# Minibinder variants against a bacterial homing endonuclease domain

The target is a bacterial DOD-type homing endonuclease domain-containing protein.

Target sequence: MPELKYNENFAYVAGVALGDGNLSNPNGRAVRLRVTCDNKYPKLIDRIKKSIKVLLPENQVSLVGRKRNCTDVSCYSNKWEKLLGWRADGGSKYKQKVSIPGWIKIKKIYKIACLKGLIETDGSVYIDRGYEMVIFKTIIPGLAKDVFELIKSLGFQPHIYKLKGNYDLEHNFNRKPSYHVRISKRVREFLDLLQIKKN

Starting binder: HLSEDELDNLLFYLWLEYEYLKEYLKRYHPGYGDREIVRRFYRKYYHSPEVRYLRRRFGRRWYYEMLRHPPRGFGDRRHFFDHQ

Backbone model:
């Protein structure tokens, strides 16, 4: 096995991929990481593109416009499955029970970078005088637990809540439970630590 | 007994549960008004530990305390990566 060089940028990309990333093999020849980003956040799109390019300097990182005001950051590499720890052909991240890789959990600087990637993609940040919070939402129970434990290990007081799913036989409707990890104390300190930027 | 932080989290999560139920009921039972939605929320969660705590703390007014909780605060969320 070639030696993987763990660093903050790799941890950030891992967080981004765990948040909004999709692995697939659409042409049968190479694995594609695709990160779907809202066009409202052009600095985030650029940061993700640059971070992936730093991780895989020999690979092209493309921006692909999509309907509904989104842009995909796309990069082909057969290294993605080894780098990220799940399969392109194994179904959704939910089915594969993806989680934060163990190497990220052992150093503070990796925890910070990975959380930045997750929160910038799947998090909601609310800052106003007298009301401040950060929320990370996922349907993947193990990922929610990992995010909770990382935030707690950084000295913050996160709370986790399982939002019950909706099930309706009459309308043939079934929404999976979702998990919400919330910080409502020391929010600005948390955002400063993760260097989450206000646009 | 809950700390102020735990109470804030409880009110936020109950409000979120209410909002999801409201969205569902408005979609599939569009004739329901706000009072019917609140009544159904109470029936679904009446025996939960969360609602029992609120009934002990606020008495009959516990549901008004939940309805008044600001779920997101004020501010321009476009600057903080708001997405669904």

Every structure and binding effect described here is a computational prediction, not a measurement.

## 1. D5L

D5L is predicted to diminish binding. In helix 1 of the binder, D5 hydrogen-bonds to target H159 and S184 and rests against K185. Leucine's side chain cannot make those bonds, which may be why this candidate has no reliable placement on the target. The parent sequence stands.

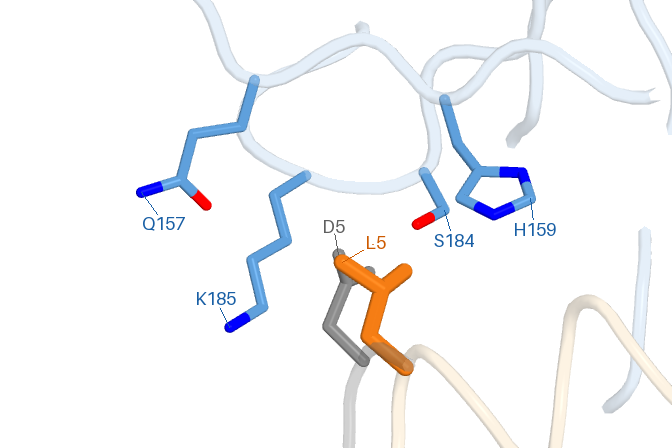
D5L, with the old side chain in gray, the new one in orange, and target Q157, H159, S184 and K185 in blue. Throughout, dashed lines are the polar contacts of just the one model drawn; the text follows the consensus of the predictions, so the two can differ.

## 2. D5P

Proline at the same position is predicted to be damaging, and the complex is again too uncertain to read. Proline also lacks aspartate's carboxylate, so the loss of polar contacts is a plausible shared cause. The binder keeps D5.

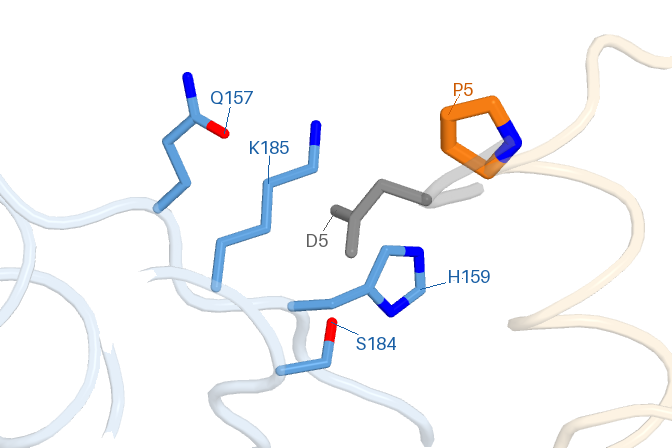
D5P beside target Q157, H159, S184 and K185.

## 3. H69W

H69W is predicted to be tolerated. The loop histidine only grazes target Y131, whereas the larger tryptophan lies against both Y131 and M133. However, the binder shifts and its Y13 loses a hydrogen bond to the backbone of target H159, perhaps offsetting the gain. The substitution is not kept.

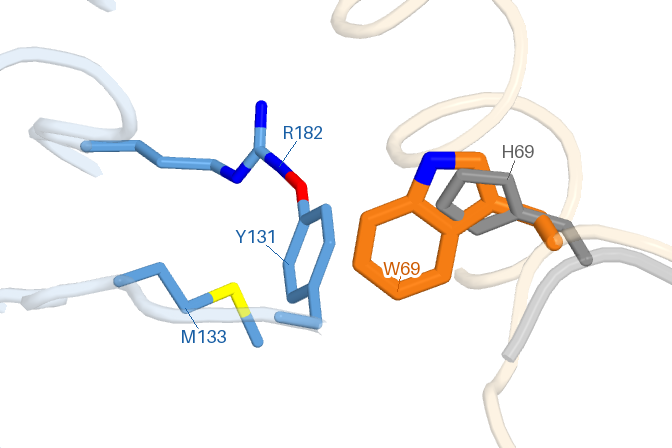
H69W with target Y131, M133 and R182.

## 4. N9H

N9H, in helix 1, is predicted to boost binding. Asparagine hydrogen-bonds to target H159 and R182. Histidine gives up those bonds, stays against H159, and adds packing and a hydrogen bond with target Y161. A polar ring probably suits these aromatic neighbours.

As the binder resettles, its F12 reaches target Y161 and its Y13 reaches target L163. Binder D5 forms a salt bridge with target K185, while D5 and Y13 lose their hydrogen bonds to target H159. This candidate becomes the parent sequence.

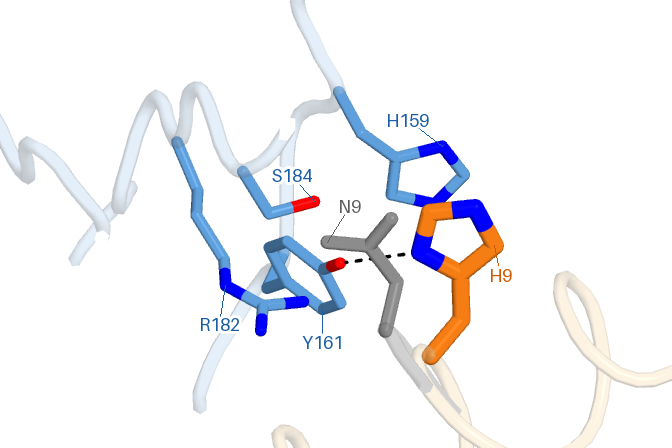
N9H among target H159, Y161, R182 and S184.

## 5. F81E

Predicted binding is essentially unchanged by F81E. In the new parent sequence, this helix 5 phenylalanine touches target I196; after a shift, glutamate meets target Y41 instead. That such different side chains fare alike suggests the position contributes little. The binder retains F81.

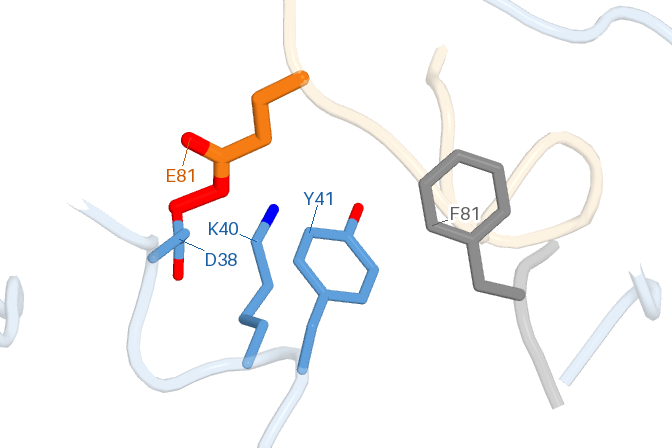
F81E near target D38, K40 and Y41, with the old binder overlaid on the new pose.

## 6. Y28A+F81H

Together, Y28A+F81H are predicted to be neutral. In helix 1, binder position 28 exchanges contact with target F173 for H171. Binder H81 loses target I196 and only skims the region around Y41, while binder F80 takes over the I196 contact, possibly compensating. Neither substitution is carried forward.

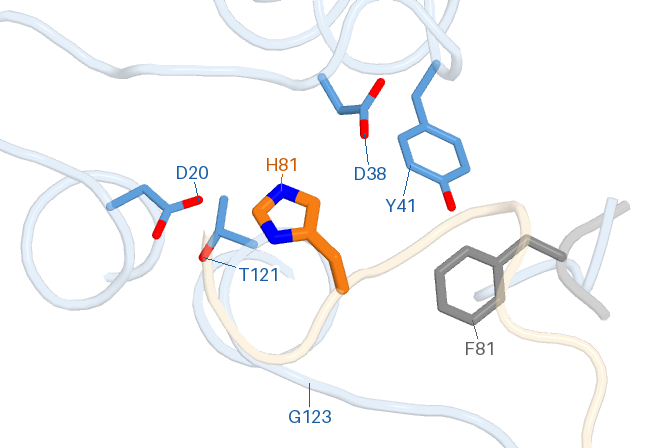
F81H near target D20, D38, Y41, T121 and G123, with the old binder overlaid on the new pose.

## 7. R77K

R77K makes little predicted difference. The helix 5 arginine hydrogen-bonds to target S124. In the shifted complex, lysine lies against target M133 but brings its positive charge close to target R182, so new packing may be balanced by repulsion. The parent sequence is unchanged.

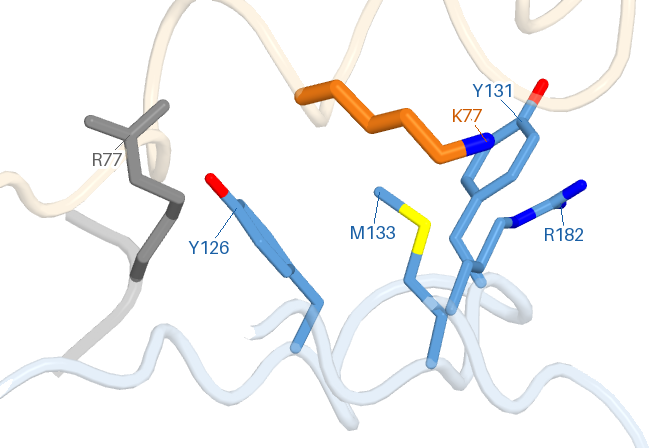
R77K near target Y126, Y131, M133 and R182, with the old binder superimposed on the new pose.

## 8. Y20T

The helix 1 substitution Y20T is predicted to be tolerated. Tyrosine leans on target R175, whereas the smaller threonine contacts target L163. Among other adjustments, binder E17 gains a hydrogen bond to the backbone of target K164. The ring appears dispensable, but threonine offers no clear advantage and is not kept.

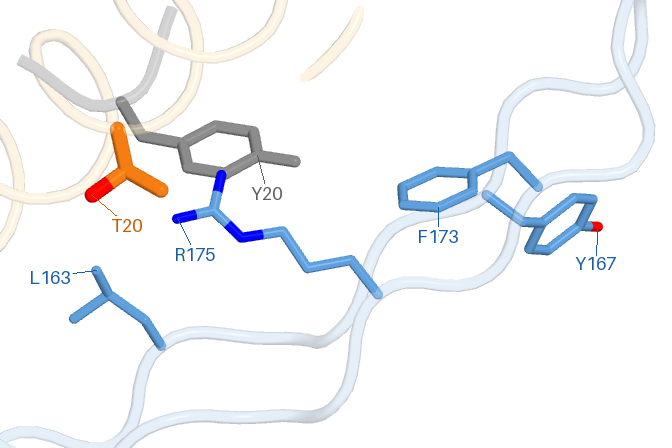
Y20T with target L163, Y167, F173 and R175.

## 9. D76T

With D76T, predicted binding stays about level. The helix 5 aspartate hydrogen-bonds to target Y41, while threonine finds no consistent partner, so that bond probably matters little. The binder keeps D76.

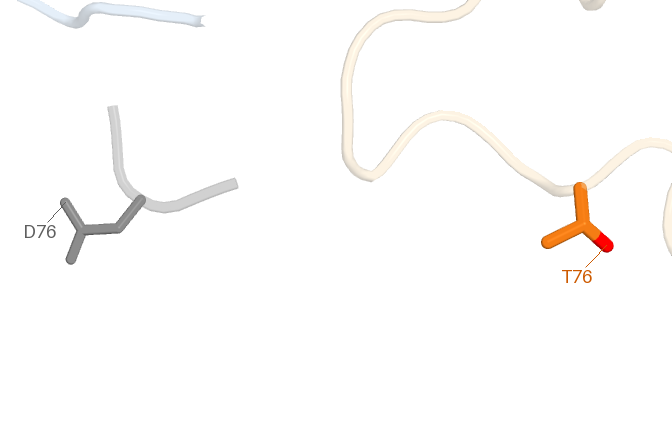
D76T, with the old binder overlaid on the new pose and no target residue near enough to draw.

## 10. L16V+Q84M

L16V+Q84M is predicted to diminish binding sharply, and the candidate cannot be placed with confidence. Binder L16, in helix 1, nestles against target Y161, L163 and H180, while the binder's terminal Q84 has no lasting contact. Valine is shorter and less favorable in helices, making L16V the likelier cause, although neither substitution is tested alone. Both are dropped.

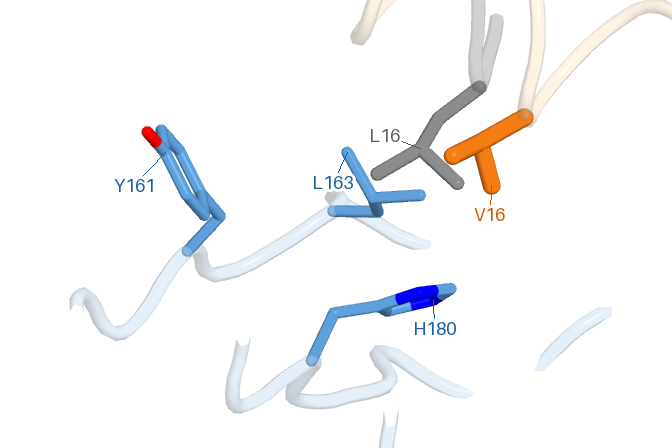
L16V facing target Y161, L163 and H180.

## 11. F12D+R78W

The pair F12D+R78W is predicted to be severely damaging, leaving no trustworthy bound arrangement. Binder F12, in helix 1, sits against target M133, I135, Y161 and R182, whereas binder R78 merely brushes target Y41. Replacing a large ring with a small charged group on this mostly hydrophobic patch is the probable problem, but a contribution from R78W cannot be excluded. The parent sequence stands.

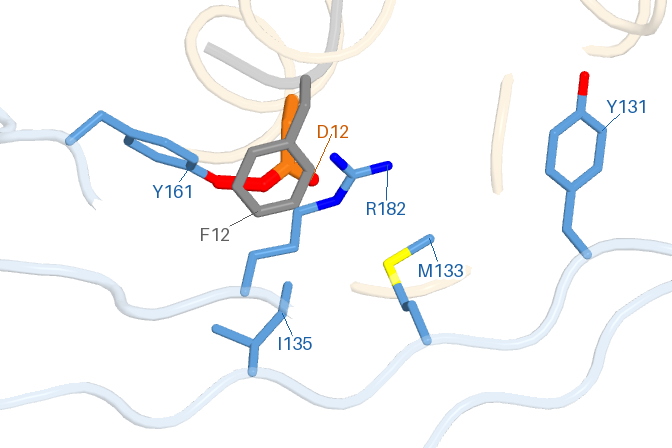
F12D among target Y131, M133, I135, Y161 and R182.

## 12. D5E

D5E is predicted to leave binding much as it is. Aspartate and glutamate both form a salt bridge with target K185. Alongside the leucine and proline results on the starting sequence, this suggests that an acidic group matters more than its exact reach. The binder keeps D5.

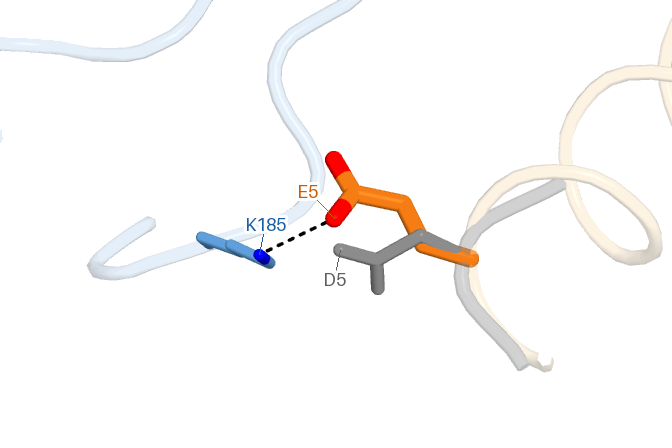
D5E next to target K185.

## 13. Y20Q+F80M

Y20Q+F80M is predicted to be advantageous. Glutamine preserves tyrosine's contact with target R175, adds packing against target L163, and hydrogen-bonds to the backbone of target K164. Its own backbone also bonds to R175. In helix 5, binder F80 touches target V125, Y126 and I127, but methionine holds no regular contact.

The new hydrogen bonds make glutamine's flexible, polar side chain an appealing explanation, though the binder also shifts and no candidate separates the two substitutions. Both enter the parent sequence.

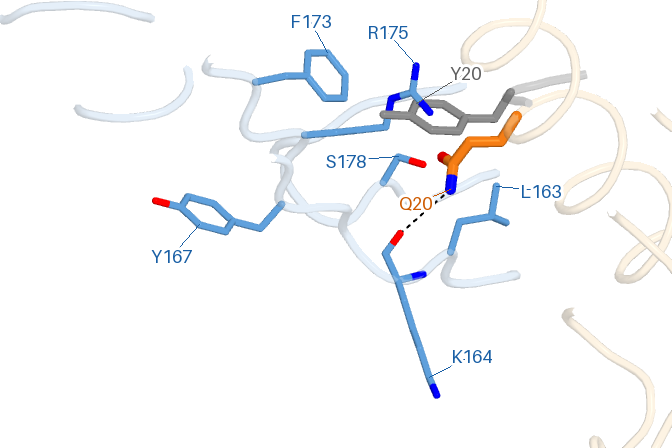
Y20Q with target L163, K164, Y167, F173, R175 and S178.

## 14. W15V+D76M

No appreciable change in binding is predicted for W15V+D76M. Neither binder position, in helices 1 and 5 respectively, engages the target consistently before or after. Binder Y13 and E17 pick up contacts with target Y161 and L163, without evident benefit. The pair is not retained.

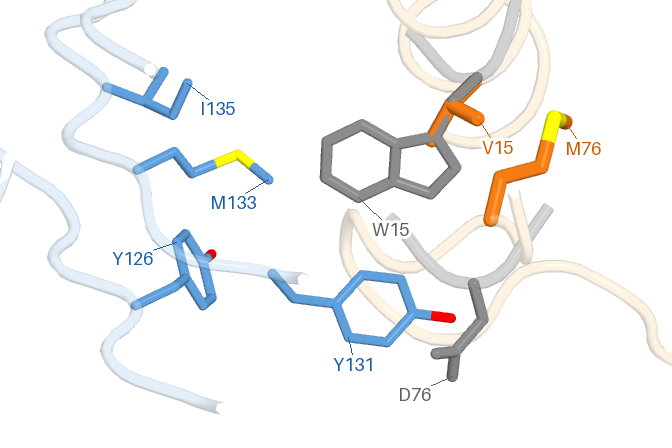
W15V+D76M, shown with target Y126, Y131, M133 and I135.

## 15. G73S

A boost in binding is predicted for G73S. The loop glycine has no stable partner, while serine hydrogen-bonds to target D128, and binder Y13 gains contact with target Y161. A small hydrogen-bond donor plausibly suits the acidic neighbour without crowding it. The substitution joins the parent sequence.

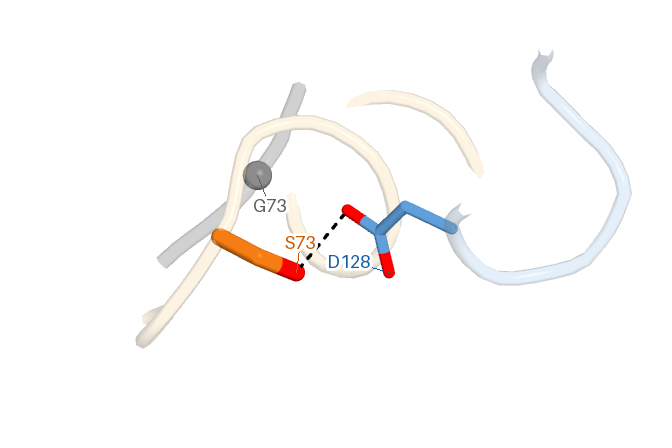
G73S beside target D128.

## The resulting design and what the target wants

Candidate 15 is the best overall. It carries N9H+Y20Q+G73S+F80M and is predicted to bind far better than the start, with a confidently modelled interface.

Final binder: HLSEDELDHLLFYLWLEYEQLKEYLKRYHPGYGDREIVRRFYRKYYHSPEVRYLRRRFGRRWYYEMLRHPPRSFGDRRHMFDHQ

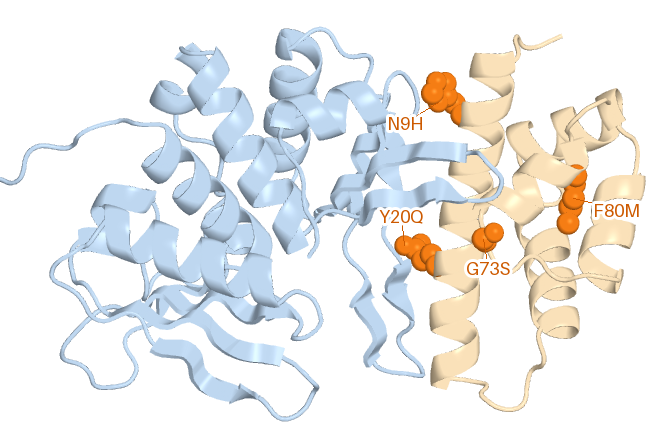
The final complex, with the target pale blue, the binder pale orange, and side chains that differ from the start as orange spheres.

The predictions favor a binder whose helix 1 lies across the target's strands. Its core appears to need large hydrophobic side chains: binder F12 against target M133, I135 and Y161, and binder L16 against target Y161, L163 and H180.

Around that core, they favor matched polar groups. These include an acid at binder position 5 facing target K185, histidine at 9 by target H159 and Y161, and serine at 73 by target D128. Glutamine at 20, near target K164 and R175, is favored in combination with F80M. Binder D8 and E23 also form modelled salt bridges with target R182 and R175, respectively, though neither is varied.

The results argue against leucine or proline at binder position 5 and, on the evidence of paired substitutions, against aspartate at 12 or valine at 16. Helix 5 positions 76, 77 and 81 tolerate the substitutions tried, and their contacts vary as the binder moves, so they look like poor places to anchor a design.